# Mutating a minibinder against a Pseudomonadota oxidoreductase

The target is an oxidoreductase from Pseudomonadota, probably involved in sulfite reduction.

Target sequence, possibly a single domain: MKIIAASAAPASAETENTLQIANDADLAALAASGALQGVQRIELQFPKFTDGRAYSQALLLRRRYQFAGDIRATGDVLIDQLVHMHRSGFSSAVLAEGVDPTAAERQFARFQGFYQGDVLEPRPHFAREAA

Starting binder: GDEVKEEVEDLFFIIYIYIDIMFWYYKNRNKKALKYVLLQYDDIKRLKDEVKERIREEGDEELEQELEYFFYYFEKIYKKIKRVVERQ

The two are predicted to dock like this:
Amino acid sequence: MKIIAASAAPASAETENTLQIANDADLAALAASGALQGVQRIELQFPKFTDGRAYSQALLLRRRYQFAGDIRATGDVLIDQLVHMHRSGFSSAVLAEGVDPTAAERQFARFQGFYQGDVLEPRPHFAREAA
Amino acid sequence: GDEVKEEVEDLFFIIYIYIDIMFWYYKNRNKKALKYVLLQYDDIKRLKDEVKERIREEGDEELEQELEYFFYYFEKIYKKIKRVVERQ
């Protein structure tokens, strides 16, 4: 998972087809309308670090809608949540203001050794049989 | 029909990931992060209730029982972890 400092976020958004999805959005309606077609990045929102709706959104985007692009966490993104975000299918995260990106990278690096998750596969082993 | 079965499988996957991350934070003794993960339970329960209603609309009693049985055991795991965290 790519970790992005708050100051670096604008440069990576300007050259890609990015869709911002509210954390209370109806994903089924968005998919049915064709809104996911041609999208290279989906930004999911954490209005507060305690709001967990975006985790389920990421999982559904990967599993039900088979979105292969970048899923980016935005908003109140703190260090302690990065492992949960990665496990949920996020492929990038923009840190909240004041969060140290070096400390975030160090903490996240310990996670990769534990899960052996060096690829973007959010599904556990038994859930991959249909792929 | 098949669409509702796919929704149940997606929900089981969401619950599996949720259990996995709870155990990850528990094993790593990250009680702060574990407290935040526990708050997601309400979002997962809401998703389960939505899927249950769609199963009922189709009249698939066997699938409804499978969902409720799975969720009952998931809730037991969640409550046990929550009590451990709240005890300190």

All structures and binding outcomes here come from prediction, not measurement.

## Trial 1

Q: The starting binder is the first reference. How do its mutations D10→S and I17→V (helix 1) and D43→E (helix 2) fare?

A: Predicted binding is weaker. D10 forms salt bridges with target R63 and R64, which short, neutral serine cannot replace. The smaller V17 keeps target L59 and R87 but loses P124, while E43 drops a hydrogen bond to the target's R53 backbone. Any of these losses could contribute.

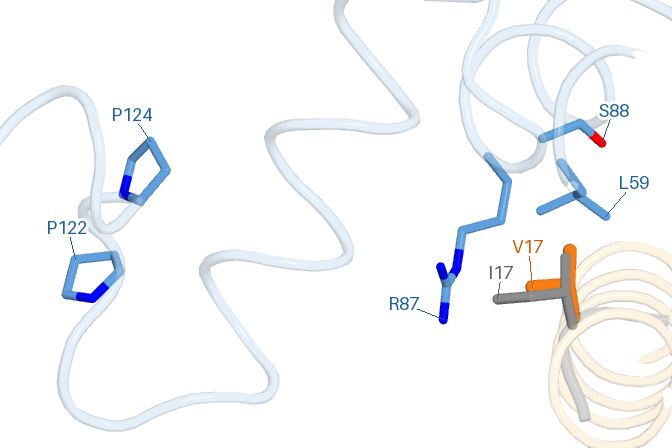
I17→V beside target L59, R87 and P124, with the old side chain gray, the new one orange and target residues blue. The close-ups each come from a single predicted structure, whose polar contacts are dashed; the description keeps to bonds found in a majority of the models.

## Trial 2

Q: What follows from Y16→R and D20→A, both in helix 1?

A: The pair underperforms in silico. Y16 rests against target P124, and D20 makes a salt bridge with target R87 and a hydrogen bond to Y115. Neither replacement holds a lasting contact.

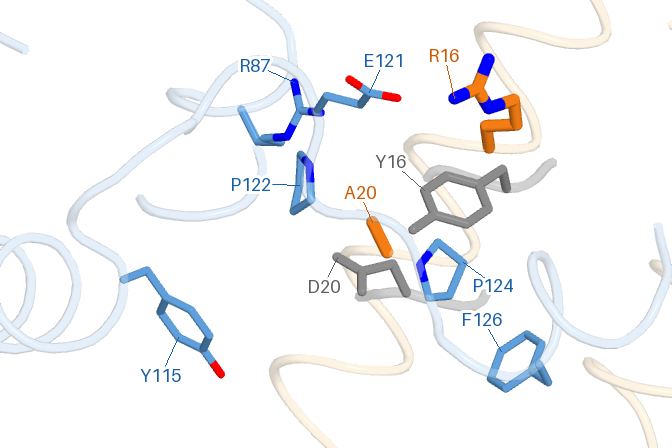
Y16→R and D20→A near target R87, Y115 and P124.

## Trial 3

Q: What about I21→V in helix 1, with Y36→S and L39→I in helix 2?

A: The set is predicted to be neutral, and the reference stays. V21 keeps target H84 but loses V83, S36 still meets target F49, and I39 only grazes target T50. Some trimming of these contacts seems tolerable.

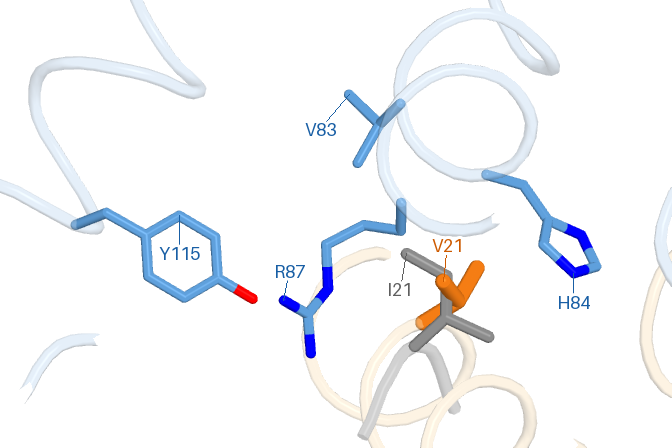
I21→V beside target V83 and H84.

## Trial 4

Q: How does the binder respond to D10→Y and D20→W in helix 1, plus N30→Q in the following loop?

A: It is far less likely to bind, by the model, which finds no reliable placement. N30 only skims target D80 and Q107. The likelier problem is exchanging the aspartates that pair with target R63, R64 and R87 for bulky, uncharged rings.

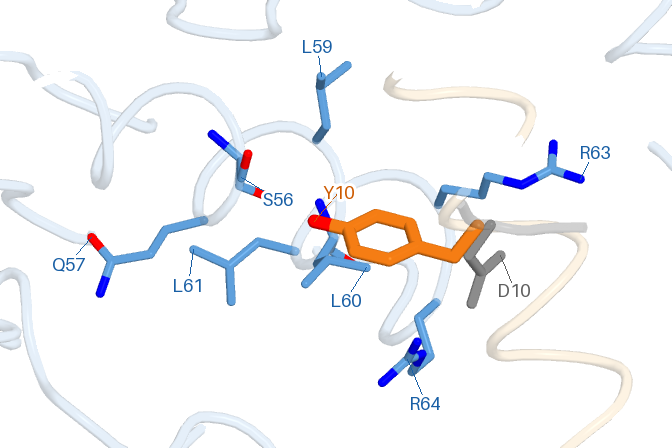
D10→Y, overlaid on the reference pose, near target L60, R63 and R64.

## Trial 5

Q: What happens when N30→Q accompanies I77→V and K80→F in helix 3?

A: The variant outperforms in silico and becomes the reference. The longer Q30 reaches target F111, and binder E6 gains a salt bridge with target R64. Neither helix 3 position touches the target steadily before or after, though indirect effects remain possible.

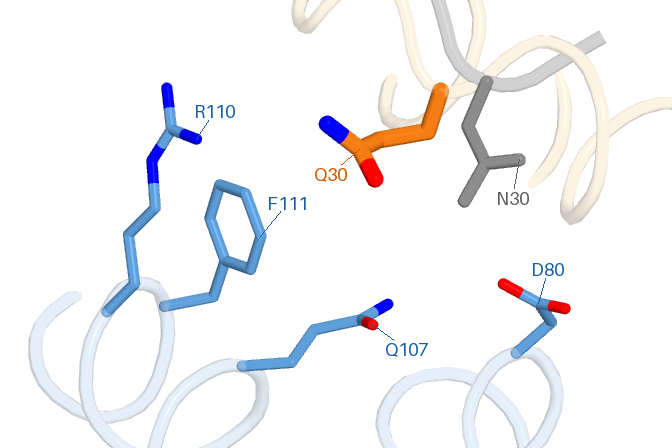
N30→Q near target D80, Q107 and F111.

## Trial 6

Q: What is the effect of F13→E (helix 1) and Y36→E (helix 2)?

A: Predicted binding is much weaker, and the complex cannot be modelled with confidence. F13 lies against target L59 and R63, and Y36 against target F49, L78 and D80. Glutamate probably suits these partly hydrophobic patches poorly, and D80 may repel it.

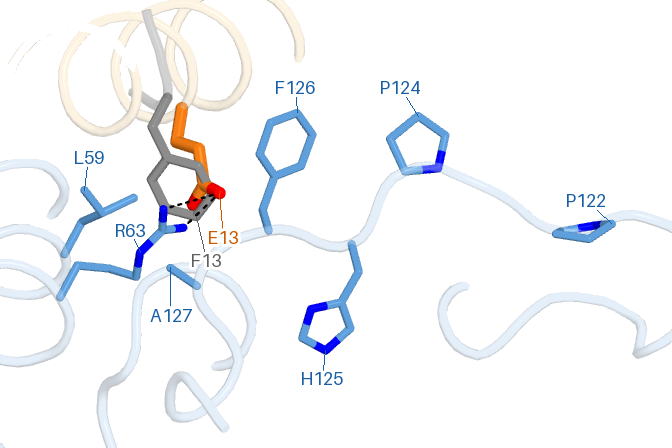
F13→E near target L59 and R63.

## Trial 7

Q: How do A33→G and Q40→N, both in helix 2, compare with the reference?

A: They are predicted to be beneficial and are carried forward. Glycine gives up most of alanine's contact with target D80. N40 stays against target G52 and Y55 but loses glutamine's hydrogen bond to the G52 backbone. Binder I21 regains target V83, yet the contacts do not clearly explain the gain.

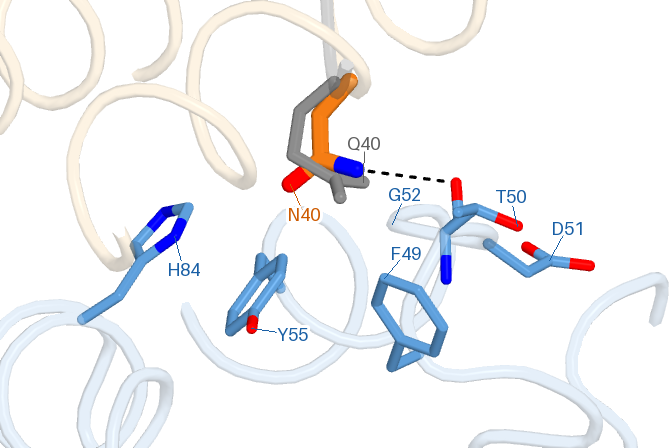
Q40→N beside target G52 and Y55.

## Trial 8

Q: What do E9→D and I21→T do in helix 1?

A: Predicted binding is about the same, so neither is kept. D9 turns a marginal contact with target R63 into a salt bridge, while binder E6 loses its bridge to target R64. T21 gives up target V83, but its hydroxyl bonds to R87. These exchanges may cancel.

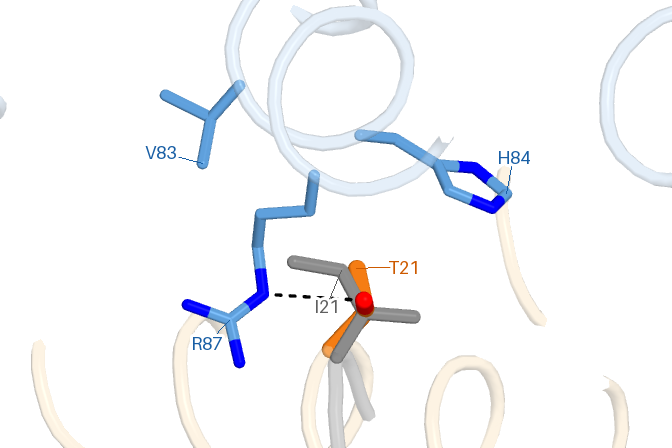
I21→T among target V83, H84 and R87.

## Trial 9

Q: What comes of W24→I in helix 1, with D43→H and L47→E in helix 2?

A: This combination is expected to help and becomes the reference. H43 removes a negative charge near target D51, keeps contact with G52 and R53, and hydrogen-bonds to S56. E47 also bonds to target S56, which leucine only brushes. I24 loses target V83 but retains F111, and binder N28 gains a hydrogen bond to the target's Q112 backbone. Better polar matching is a plausible cause, though no mutation is tested alone.

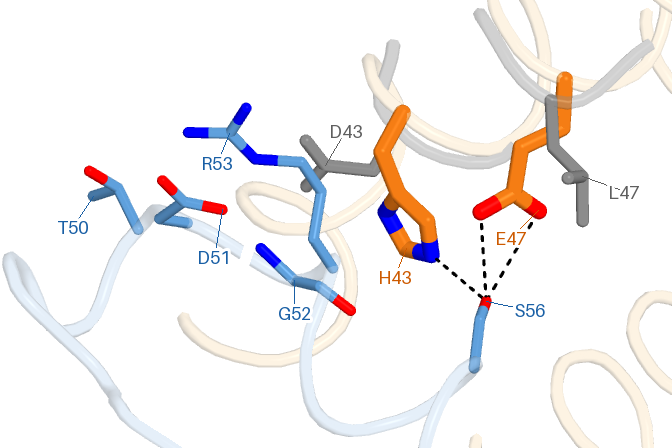
D43→H and L47→E near target D51, G52, R53 and S56.

## Trial 10

Q: How do E7→D and F23→E (helix 1) fare with L39→E (helix 2)?

A: They are predicted to be strongly deleterious, leaving no dependable binding pose. E7 hardly reaches target R64, and F23 has no regular target partner. L39 sits against target T50, so a charge there is suspect, though losing F23 could also disturb the binder's fold.

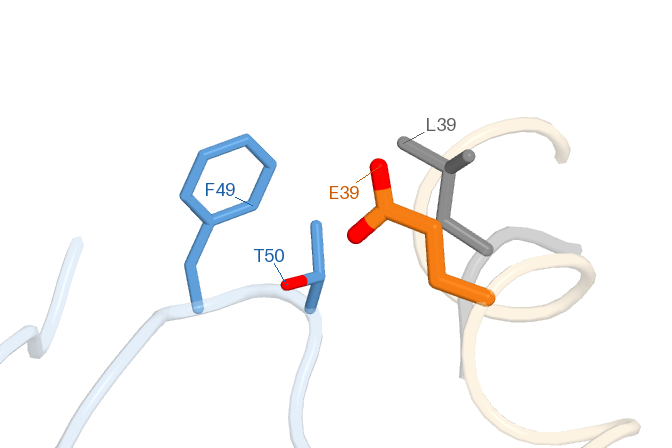
L39→E, overlaid on the reference pose, near target F49 and T50.

## Trial 11

Q: What results from Y16→R, I17→V and F23→E, all in helix 1?

A: The variant greatly underperforms in silico. Position 16 trades a faint contact with target R87 for one with P124, V17 keeps target L59 and R87, and position 23 stays off the interface. Binder Y25 and V37 lose packing against target H84, suggesting an indirect effect.

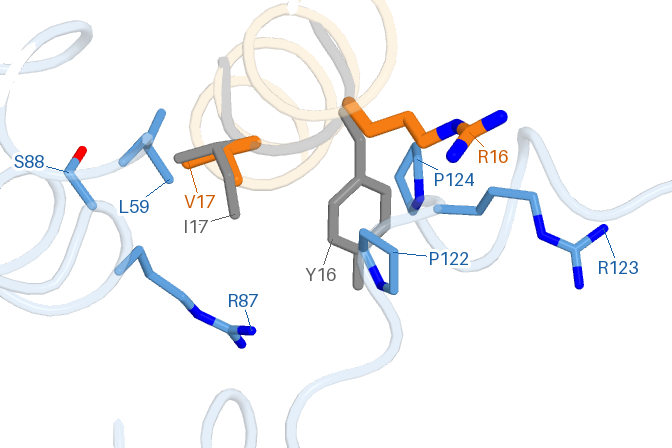
I17→V and Y16→R near target L59, R87 and P124, with the old binder overlaid on the new pose.

## Trial 12

Q: What about E9→V and K27→M (helix 1) with Y36→L (helix 2)?

A: These are expected to hurt badly. Position 9 still just grazes target R63, position 27 loses a faint contact with target Q112, and L36 keeps target F49 and D80. Such small local changes explain little, but binder Y25, N28 and Q30 lose interactions with target H84, Q112 and R110, respectively.

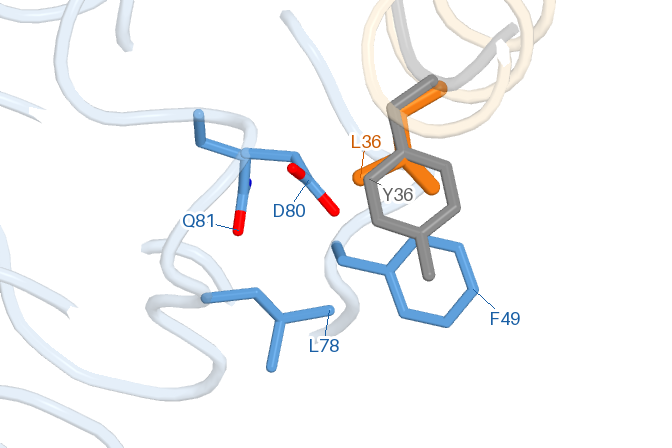
Y36→L beside target F49 and D80.

## Trial 13

Q: How does the binder fare with I17→V and D20→A in helix 1?

A: Predicted binding is far weaker. V17 keeps target L59 but loses R87, and alanine cannot form D20's salt bridge to that same arginine. The binder shifts, suggesting that the hold on R87 helps position it.

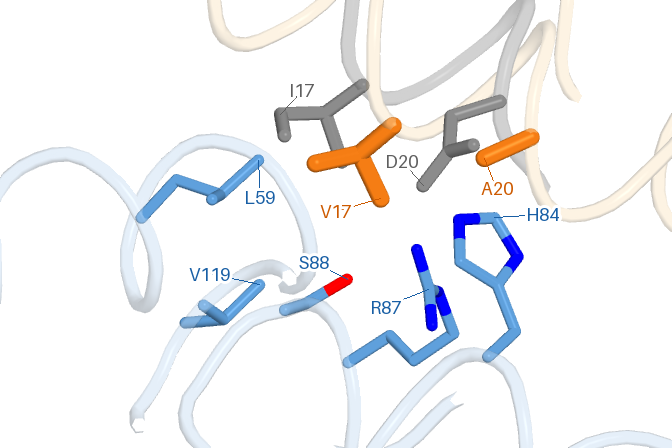
I17→V and D20→A near target L59 and R87.

## Trial 14

Q: What follows from D20→Q (helix 1), with G33→R and E47→N (helix 2)?

A: Binding is much less likely, by the model, and no trustworthy pose emerges. Glutamine lacks D20's charge for pairing with target R87. Arginine may crowd the spot where G33 skims target D80, and asparagine may be too short for E47's bond to target S56.

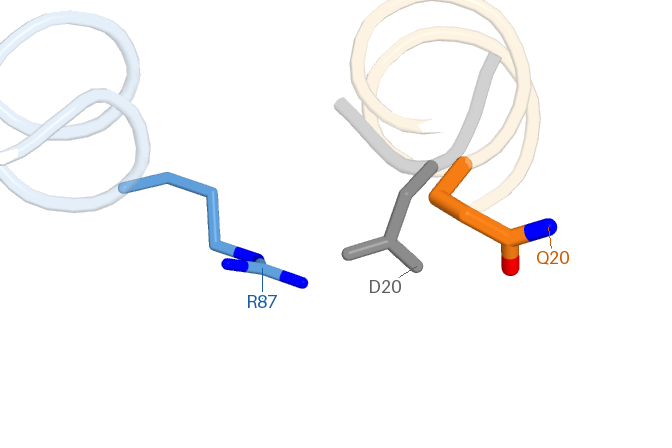
D20→Q, overlaid on the reference pose, beside target R87.

## Trial 15

Q: What is the effect of L39→E (helix 2) with I81→F (helix 3)?

A: The pair is predicted to be highly deleterious. E39 touches target T50 as leucine does, and binder position 81 stays clear of the target. However, binder Y25 loses its contacts with target V83 and H84. A charge at 39, close to the acidic target D51 in that loop, may unsettle the fit.

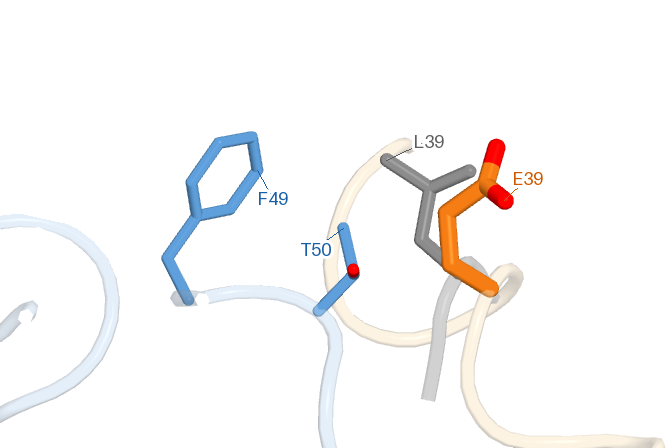
L39→E beside target F49 and T50.

## Trial 16

Q: And if L39→E is paired with I21→V in helix 1?

A: This variant underperforms by a wide margin in silico. V21 retains target H84 and R87, and E39 retains T50, yet binder Y25 again loses H84. Since I21→V is part of the neutral set in trial 3, glutamate is the likelier cause.

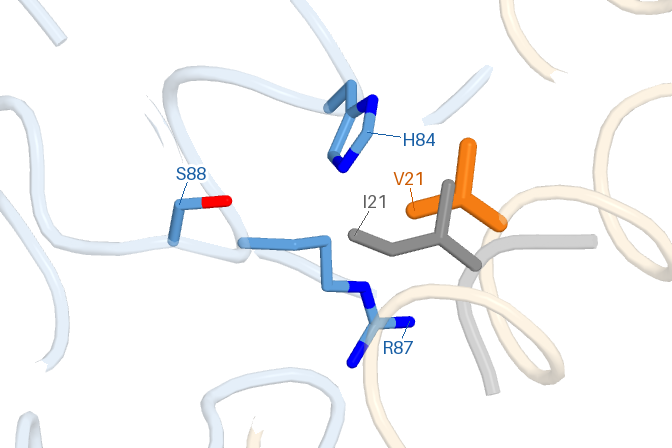
I21→V near target H84 and R87.

## Trial 17

Q: What happens with I17→V (helix 1) plus Y36→I and L39→F (helix 2)?

A: Predicted binding is considerably weaker. V17 loses target L59, while I36 keeps target F49 and D80 and the larger F39 keeps T50. Binder Y25 loses its hydrogen bond to the target's H84 backbone. Shape may matter as well as hydrophobicity, but the three effects cannot be separated.

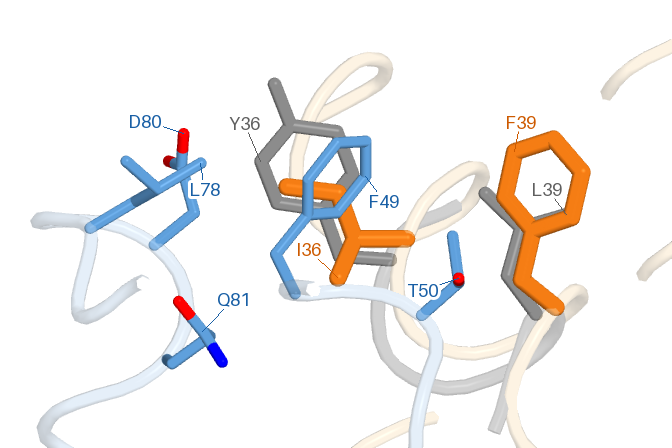
Y36→I and L39→F near target F49, T50 and D80.

## Trial 18

Q: How does Y18→F in helix 1 combine with L39→E?

A: The combination is expected to hurt greatly. Position 18 loses only a hydroxyl and has no steady target partner either way. E39 still meets target T50, but binder Y25's bond to the target's H84 backbone disappears again, adding to the case against glutamate at 39.

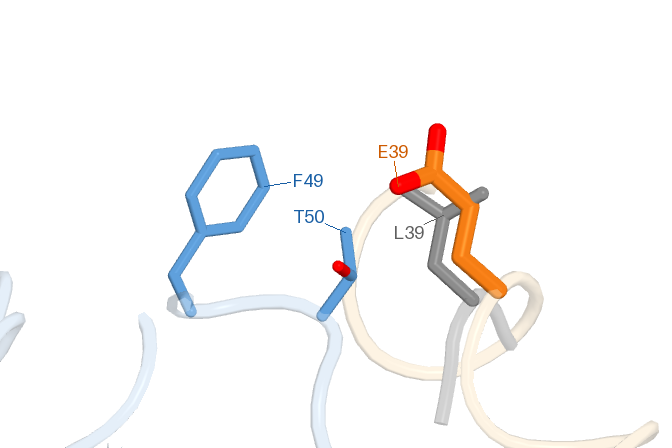
L39→E next to target F49 and T50.

## Trial 19

Q: What do F13→Y and D20→A do in helix 1?

A: They leave the binder far less likely to bind, by the model. Y13 preserves the ring's contacts with target L59 and R63, whereas A20 forfeits the salt bridge to target R87. That loss probably matters more, since every variant lacking D20 underperforms in silico.

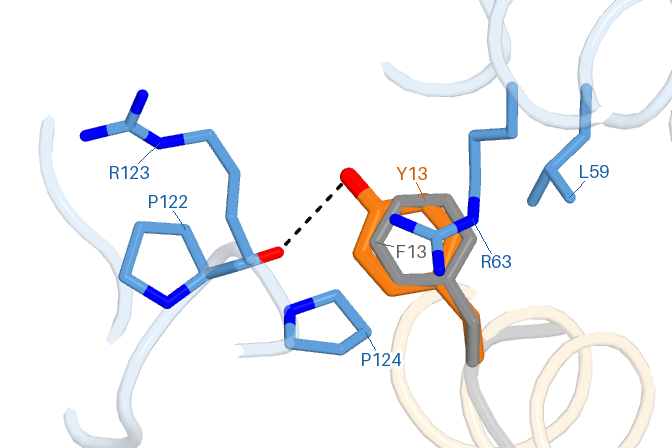
F13→Y near target L59 and R63, with the old binder overlaid on the new pose.

## What the predictions favor

The best design is the reference from trial 9, with far stronger predicted binding than the start. It carries W24→I, N30→Q, A33→G, Q40→N, D43→H, L47→E, I77→V and K80→F.

Final binder: GDEVKEEVEDLFFIIYIYIDIMFIYYKNRQKKGLKYVLLNYDHIKREKDEVKERIREEGDEELEQELEYFFYYFEKVYKFIKRVVERQ

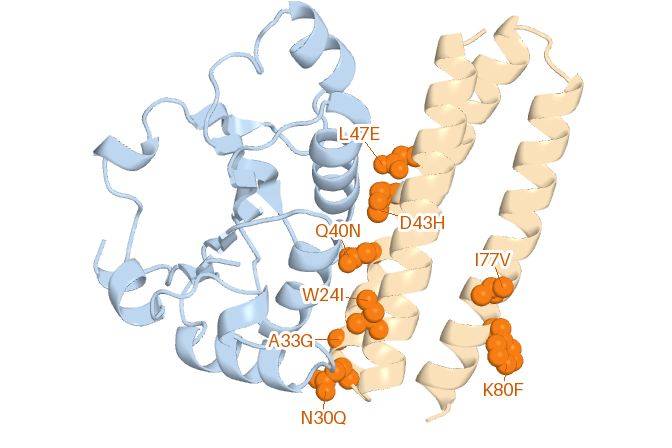
The final complex, with the target pale blue, the binder pale orange and side chains that differ from the start as orange spheres.

On binder helix 1, the predictions favor acidic side chains facing the target's arginines: D10 for R63 and R64, and especially D20 for R87. Between them, hydrophobic F13, I14 and I17 cover target L59 and L60. Y25 is never mutated, but its hold on target H84 often weakens in poorer variants. Binder I24, N28 and Q30 gather around target F111.

On helix 2, the predictions favor aliphatic L39 against target T50, small G33 near target D80, and polar side chains for the target's stretch from F49 to S56. In the final complex, N40 hydrogen-bonds to the target's F49 and T50 backbone, and H43 and E47 bond to target S56. Position 21 tolerates valine or threonine. Y36 is the safer choice against target F49, although serine appears in a neutral set.

The changes to avoid are removing the charge at binder positions 10 or 20, placing glutamate at 39 and shortening I17 to valine. Glutamate at 13, 23 or 36 also looks risky. Every trial combines mutations, so these preferences remain inferences, best supported at D20 and L39.